# Nanobody substitutions against a cysteine-rich CPCC domain

The target is a cysteine-rich CPCC domain-containing protein from Bacteroidota.

Target sequence: MSNKNNKKHACPCCGYYTLNDNVGHTFQLCLVCYWEDDGIQFGDPSYEGGANRVSLIQAKENFKSFGASEREFLQYVRRPLKEEN

Starting nanobody, numbered sequentially rather than by an antibody scheme: QVQLQESGGGLVQPGGSLRLSCAASGSVSIIILSGWYRQAPGKQRELVAAIENDGFTIYADSVKGRFTISRDNAKNTVYLQMNSLKPEDTAVYYCTAVNKNTGDRYWGQGTQVTVSS

The two are predicted to dock like this:
């Protein structure tokens, strides 16, 4: 079921629709890439000192390279669900 | 339903210590107690410390070496040992957990920590 009308929104790291409305302020964990929606790192994509040990910029590169926001999280991530595409 | 209850906050002098506790109750089997955030007046809520399901720990740069997070899974409780406290640590501290099936975040009511002479 794909309903773009305020149910789920794209994770800024991986792009899958895993997060609630108001991305940057949800504090959710994206289960596809293991990015935590930290508002400080969302507002400053180069910042490395938040909930994620890497910046959003680096997390996006990591996901493209090996499928998780950080290498240590490869064992925890999952493939996106159908409704998350 | 999941409820998170913080305790251990209070007023302390700079250089002092506090130990925060957070107990989870209700449907605890669907959550992972994951850590502590804090929010000072006029600022965004920010991570302080997290503990992953396998015990891996993460700390904000501003608290590394001073704060230690731990978890007792048998008691569904997460702890934050806060040493060498500074006025900059003054905030409401929130315990948090994540729904392991959805990624949704749960919050406690918060406990005030005030570091002041």
């Amino acid at each position: 079921m794909s309903n773009k009308n305020n149910k789920k929104h794209a994770c800024p790291c991986c792009g899958y629709y895993t997060l609630n409305d108001n991305v940057g302020h949800t504090f959710q964990l994206c289960l596809v890439c293991y990015w935590e929606d930290d508002g400080i790192q969302f507002g400053d994509p180069s910042y490395e000192g938040g909930a994620n040990r890497v910046s959003l910029i680096q997390a996006k590169e990591n996901f493209k390279s090996f499928g998780a926001s950080e290498r240590e999280f490869l064992q925890y991530v999952r493939r996106p669900l159908k409704e998350e595409n | 339903q999941v409820q998170l209850q913080e305790s251990g906050g209070g007023l302390v002098q700079p250089g002092g210590s506090l130990r925060l506790s957070c107990a989870a109750s209700g449907s605890v089997s669907i959550i992972i107690l994951s850590g502590w955030y804090r929010q000072a007046p006029g600022k965004q809520r920010e991570l302080v410390a997290a503990i992953e399901n396998d015990g891996f720990t993460i700390y904000a740069d501003s608290v590394k070496g001073r704060f230690t997070i731990s978890r007792d899974n048998a008691k569904n409780t997460v702890y934050l040992q806060m040493n060498s406290l500074k006025p900059e640590d003054t905030a409401v501290y929130y315990c948090t957990a994540v729904n392991k099936n959805t990624g949704d975040r749960y919050w406690g009511q918060g406990t005030q920590v005030t570091v002041s002479s």

All structures and binding outcomes here are computed predictions, with no measured affinity behind them.

## The CDR3 backbone and CDR2 position 54

Gly103Thr may render the binder far less potent than the starting design, which serves as the template. In CDR3, the binder's Gly103 makes a backbone-to-backbone hydrogen bond with target Leu29, and with threonine there the complex cannot be modelled reliably. So close an approach of two main chains may leave no room for a side chain.

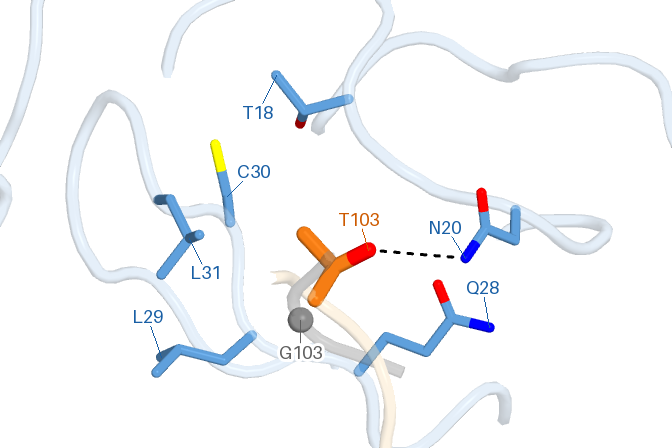
Gly103Thr near target Gln28, Leu29 and Leu31, with the old side chain gray, the new one orange and target residues blue. Dashes in these pictures mark polar contacts in a single prediction; some don't hold up in repeat predictions, and the text doesn't count them.

For Asp54Lys, the predicted outcome is essentially no change in affinity. The CDR2 aspartate only grazes target Tyr76, whereas lysine lies against it, and binder Ile58 picks up target Arg53. The added contacts bring no clear benefit, and the template stays.

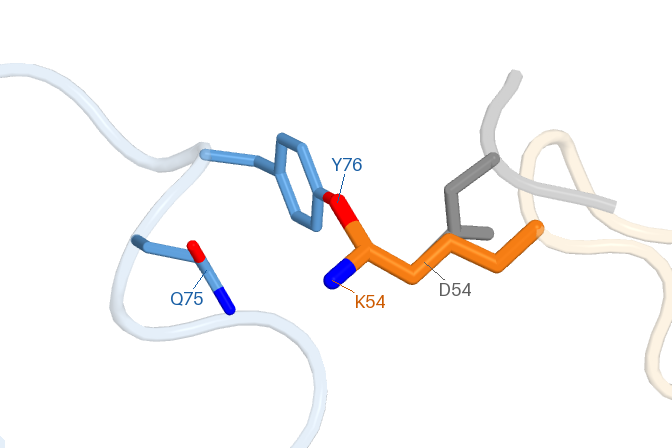
Asp54Lys beside target Gln75 and Tyr76.

What Gly103Val does, in the model, is sharply reduce binding. No dependable pose remains to support the backbone bond to target Leu29. Valine has threonine's branched shape without its hydroxyl, so bulk or backbone geometry is a likelier problem than polarity.

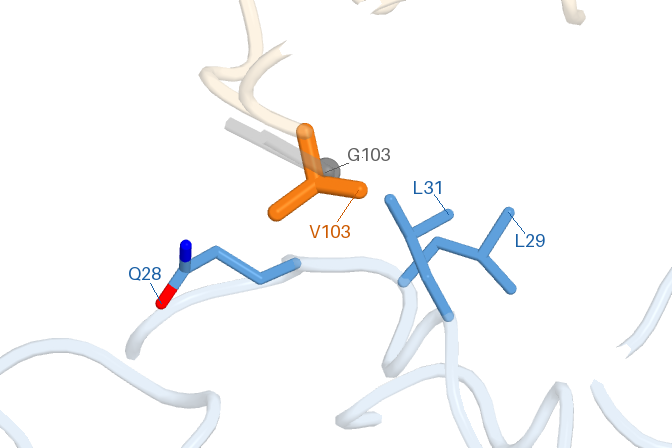
Gly103Val superposed on the template, near target Gln28, Leu29 and Leu31.

Taken as a pair, Phe56Leu/Arg105Asn appears to strongly disfavor predicted binding. In the template, CDR2 Phe56 rests on target Arg53. CDR3 Arg105 lies against target Phe27, hydrogen-bonds to its backbone and forms a salt bridge with target Glu36. The mutant gives up both an aromatic ring and a charge and has no convincing placement, but the two effects cannot be separated here.

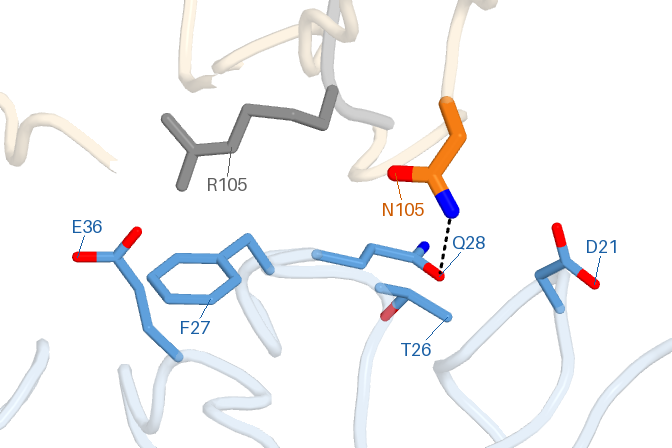
Arg105Asn near target Phe27, Gln28 and Glu36.

Asp54Asn in the binder strengthens predicted binding and becomes the template. Asn54 settles against target Tyr76, which the aspartate hardly reached. Binder Asn53 joins it there, and binder Ile58 meets target Arg53. A neutral amide may sit more easily near target Glu72, although lysine also removes the negative charge without helping.

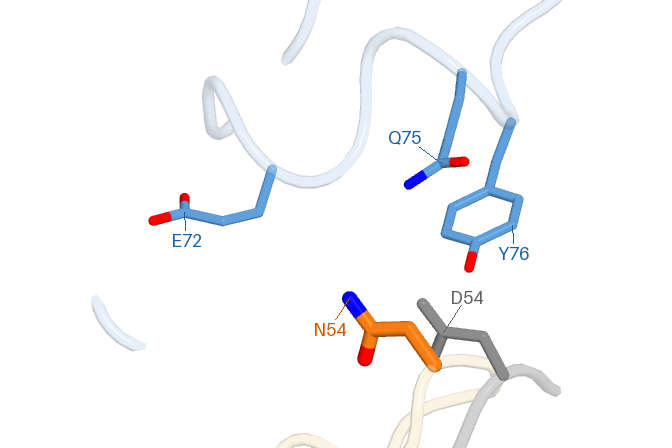
Asp54Asn beside target Glu72, Gln75 and Tyr76.

## CDR3 around target Gln28, Leu29 and Leu31

Once Phe56Leu/Gly103Arg is introduced, the modelled interaction weakens greatly. The positions that held target Arg53 and the Leu29 backbone both change, and the binder's placement becomes uncertain. This fits the earlier Gly103 mutants, though Leu56 may contribute.

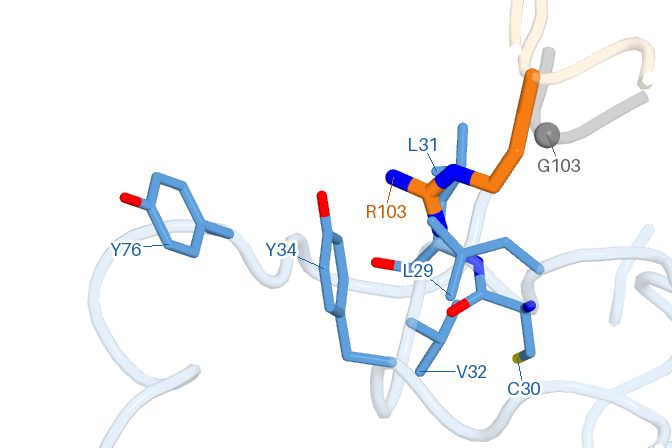
Gly103Arg superposed on the template, near target Leu29, Leu31 and Tyr34.

Thr102Ile/Asp104Ser may leave the binder much less potent than the template. In CDR3, Thr102 only brushes target Gln28, Leu29 and Leu31, while Asp104 hydrogen-bonds to target Gln28. No reliable complex emerges. Serine may be too short for that bond, or isoleucine may disturb the turn beside Gly103.

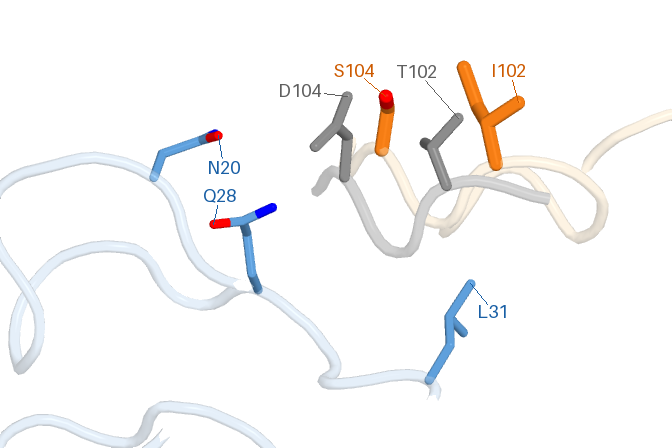
Thr102Ile/Asp104Ser superposed on the template, near target Asn20, Gln28 and Leu31.

For Glu52Ile/Asp104Glu, the prediction is a loss of affinity. In CDR2, Ile52 contacts target Phe73 just as the glutamate does. Glu104 loses the hydrogen bond to target Gln28 and only skims that residue and target Asn20. The charge is preserved, so the extra methylene plausibly misplaces the carboxylate, though neither substitution is tested alone.

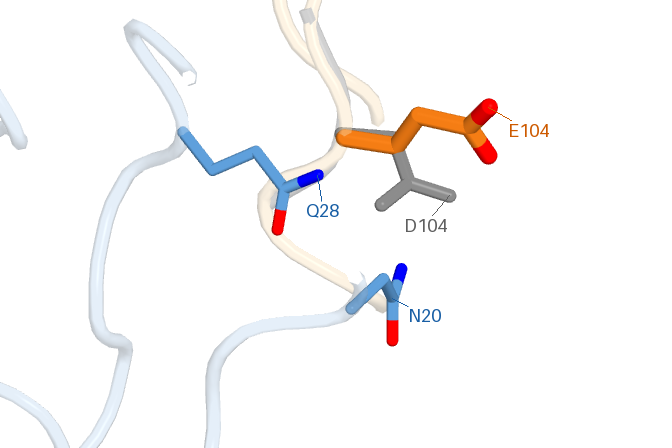
Asp104Glu beside target Asn20 and Gln28.

The modelled effect of Asn54Gln/Asn101Tyr is to reduce binding severely. The template's Asn54 lies on target Tyr76, and its Asn101, in CDR3, makes only glancing contact with target Leu31. Both side chains grow and the pose becomes unreliable, with nothing in the contacts to show which is responsible.

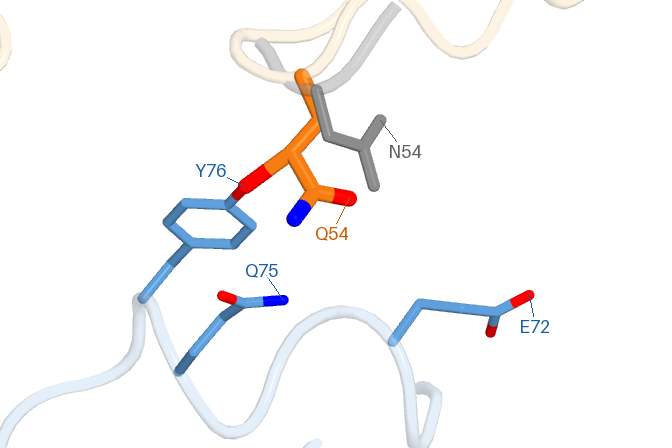
Asn54Gln near target Glu72, Gln75 and Tyr76.

Together, Phe56Glu/Gly103Arg appears to weigh heavily against predicted binding. Glutamate could in principle pair with target Arg53, where the phenylalanine rests, but no credible pose forms. With Gly103 replaced as well, this says little about an acid at position 56.

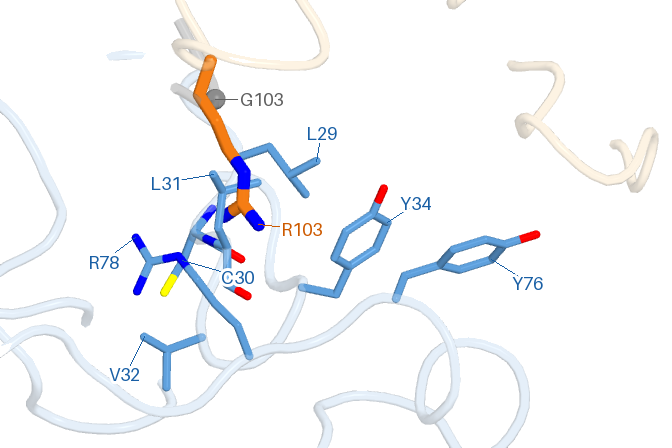
Gly103Arg superposed on the template, near target Leu29, Tyr34 and Arg78.

## CDR3 around target Phe27 and Glu36

Thr102Val/Arg105Phe greatly weakens computed binding and leaves the binder without a well-defined position. Valine keeps the shape of the lightly engaged Thr102 but drops its hydroxyl. Phenylalanine could stack on target Phe27, yet it cannot supply arginine's hydrogen bond or the salt bridge to target Glu36, which makes it the likelier cause.

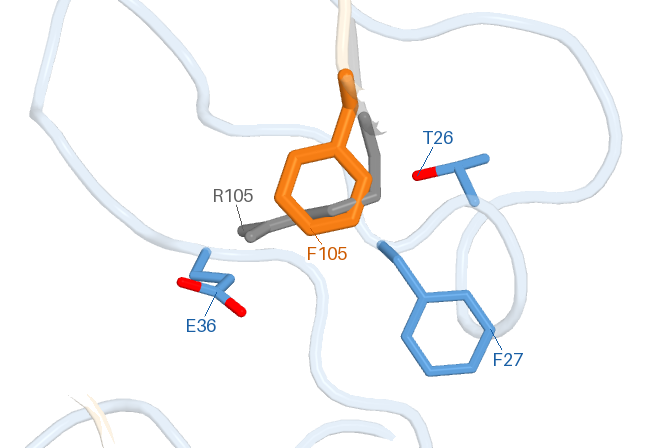
Arg105Phe superposed on the template, near target Thr26, Phe27 and Glu36.

With Arg105Asn introduced alone, the predicted interaction weakens drastically and again lacks a trustworthy pose. This substitution is therefore sufficient for a large loss, without Phe56Leu. Asparagine can donate hydrogen bonds, but presumably lacks the reach and charge to engage target Phe27 and Glu36 together.

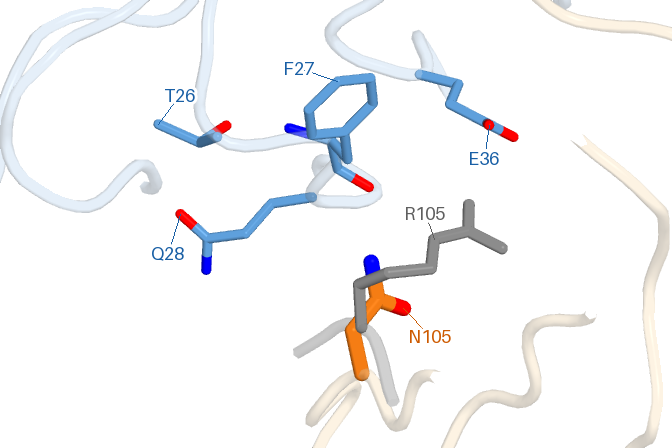
Arg105Asn superposed on the template, near target Phe27, Gln28 and Glu36.

Asn54Tyr/Arg105Ala may render the binder far less potent than the template. Tyr54 stays on target Tyr76 and Ala105 still touches target Phe27, but arginine's hydrogen bond and salt bridge are gone. Binder Asp104 trades its bond to target Gln28 for simple contact with Asn20, binder Asn53 leaves target Tyr76, and binder Phe56 gains target Phe73. Contact with Phe27 seems a poor replacement for the polar bonds.

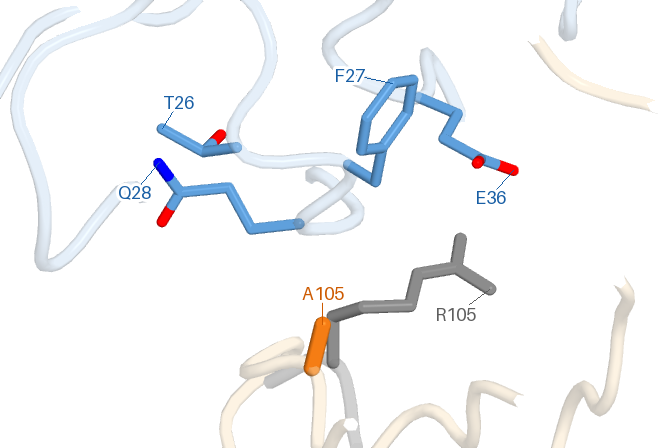
Arg105Ala beside target Phe27, Gln28 and Glu36.

## CDR2 and target Tyr34, Phe73 and Tyr76

For Val28Ile/Glu52Phe, the predicted outcome is a gain of affinity, and this mutant becomes the template. CDR1 position 28 has no lasting target contact before or after. Where Glu52 meets only target Phe73, Phe52 reaches target Tyr34, Phe73 and Tyr76.

The binder also shifts. Its framework Tyr37 gains packing against target Glu36 and Ala51, its Gln44 meets target Ile40, and its Asn53 leaves target Tyr76. A ring in place of a charge among aromatic residues is the natural explanation, though an indirect contribution from Ile28 cannot be excluded.

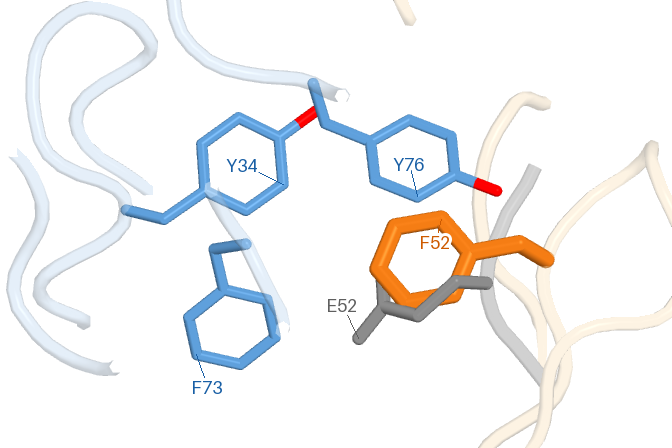
Glu52Phe among target Tyr34, Phe73 and Tyr76, with the earlier binder superposed on the mutant's pose.

What Tyr59Thr/Asn99Tyr is expected to do is reduce binding. CDR2 position 59 only grazes target Arg53 with either side chain. In CDR3, Tyr99 loses the faint contact that asparagine has with target Leu31, while binder Ile58 gains target Glu72. These small changes do not explain the loss.

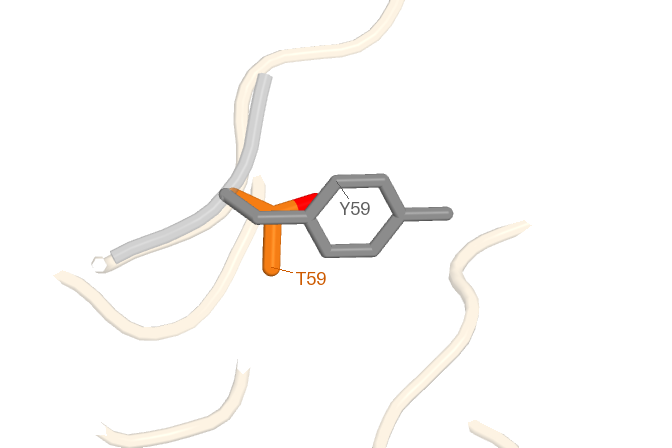
Tyr59Thr, with no target residue close enough to be drawn.

Taken together, Asn54Asp/Asn101Tyr appears to favor predicted binding, and both substitutions enter the template. Position 54 returns to its starting aspartate, keeping the packing and hydrogen bond that asparagine now has with target Tyr76. Tyr101, like Asn101, hardly reaches target Leu31, so the contacts leave the gain unexplained. Tyr101 fares badly alongside Gln54 in the earlier template, which suggests that the partner substitution or the shifted pose matters.

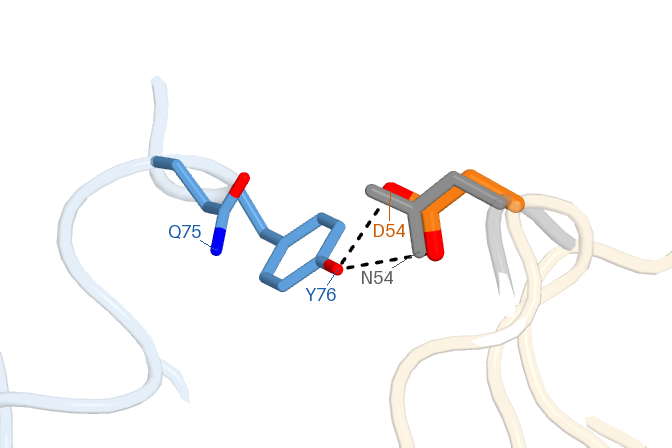
Asn54Asp beside target Gln75 and Tyr76.

## Contacts across the three CDRs

Tyr101Trp/Arg105Glu severely weakens modelled binding, and no firm pose is found. Tryptophan enlarges a side chain with little hold on target Leu31. Glutamate puts a negative charge where arginine pairs with target Glu36, so repulsion is a plausible cause, in line with the other Arg105 mutants.

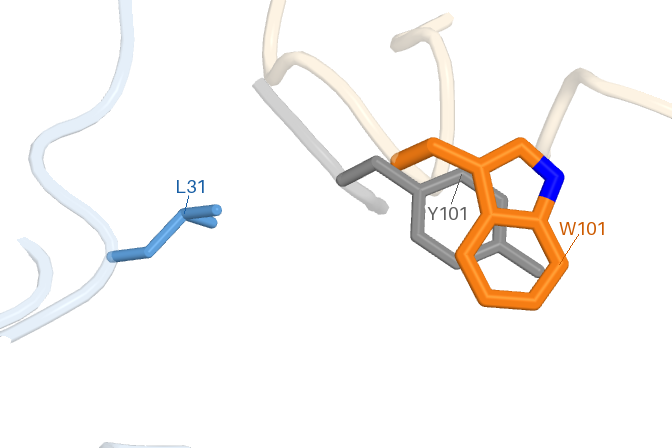
Tyr101Trp superposed on the template, near target Leu31.

Once Phe52Asn/Asp104Glu is introduced, the computed interaction weakens sharply and the complex is no longer reliably placed. The mutant removes the ring that spans target Tyr34, Phe73 and Tyr76. It also lengthens Asp104, which in this template hydrogen-bonds to target Asn20. Either change could be costly.

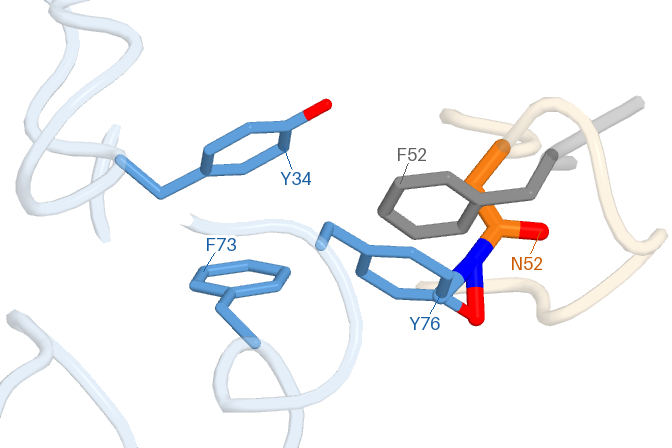
Phe52Asn near target Tyr34, Phe73 and Tyr76.

Leu33Glu may make the binder far less potent than the template. This CDR1 position has only marginal contact with target Leu29 as either residue, so direct contacts do not account for the loss. The charge may be poorly tolerated near a hydrophobic surface, or leucine may support the neighboring loops.

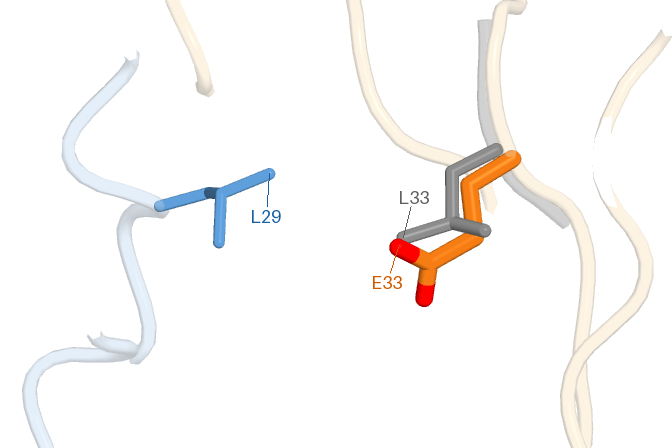
Leu33Glu near target Leu29.

## What the target wants from a binder

The best design overall is the Asn54Asp/Asn101Tyr mutant, which differs from the start by Val28Ile/Glu52Phe/Asn101Tyr. It is predicted to bind far better than the start, with a confidently modelled interface.

Final sequence: QVQLQESGGGLVQPGGSLRLSCAASGSISIIILSGWYRQAPGKQRELVAAIFNDGFTIYADSVKGRFTISRDNAKNTVYLQMNSLKPEDTAVYYCTAVNKYTGDRYWGQGTQVTVSS

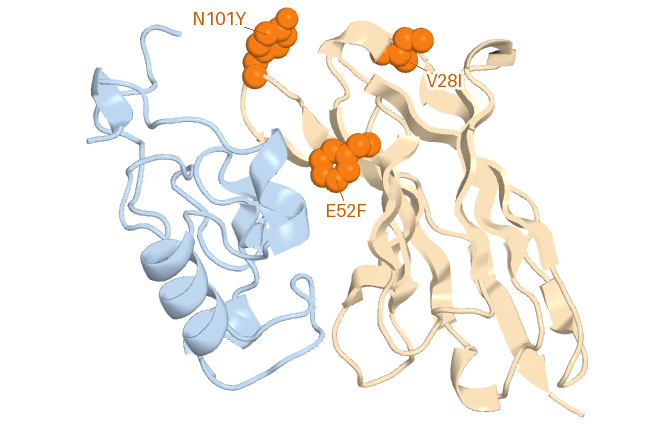
The whole final complex, with the target pale blue, the binder pale orange and side chains that differ from the start as orange spheres.

The predictions favor a CDR3 fitted closely to the target strand from Phe27 to Leu29. Single substitutions support glycine at binder position 103, for the backbone bond to target Leu29, and arginine at 105, for target Phe27 and Glu36. Binder Asp104 also seems worth keeping as a short hydrogen-bonding side chain near target Asn20 and Gln28, though it is only changed in pairs.

In CDR2, they favor an aromatic ring at position 52 against target Tyr34, Phe73 and Tyr76, and a small polar residue, aspartate or asparagine, at 54 beside target Tyr76. In the final model, binder Phe56 covers target Glu72 and Tyr76, and binder Ile58 covers target Arg53 and Phe73.

The framework contributes too, although no mutant tests it. Binder Tyr37, Arg45 and Trp107 surround target Phe27, Tyr37 hydrogen-bonds to target Glu36, and binder Leu47 makes a backbone bond with target Gly50.

The predictions argue against adding a side chain at binder position 103, removing or reversing the charge at 105, and putting an acid in place of Leu33, however slight its visible contact.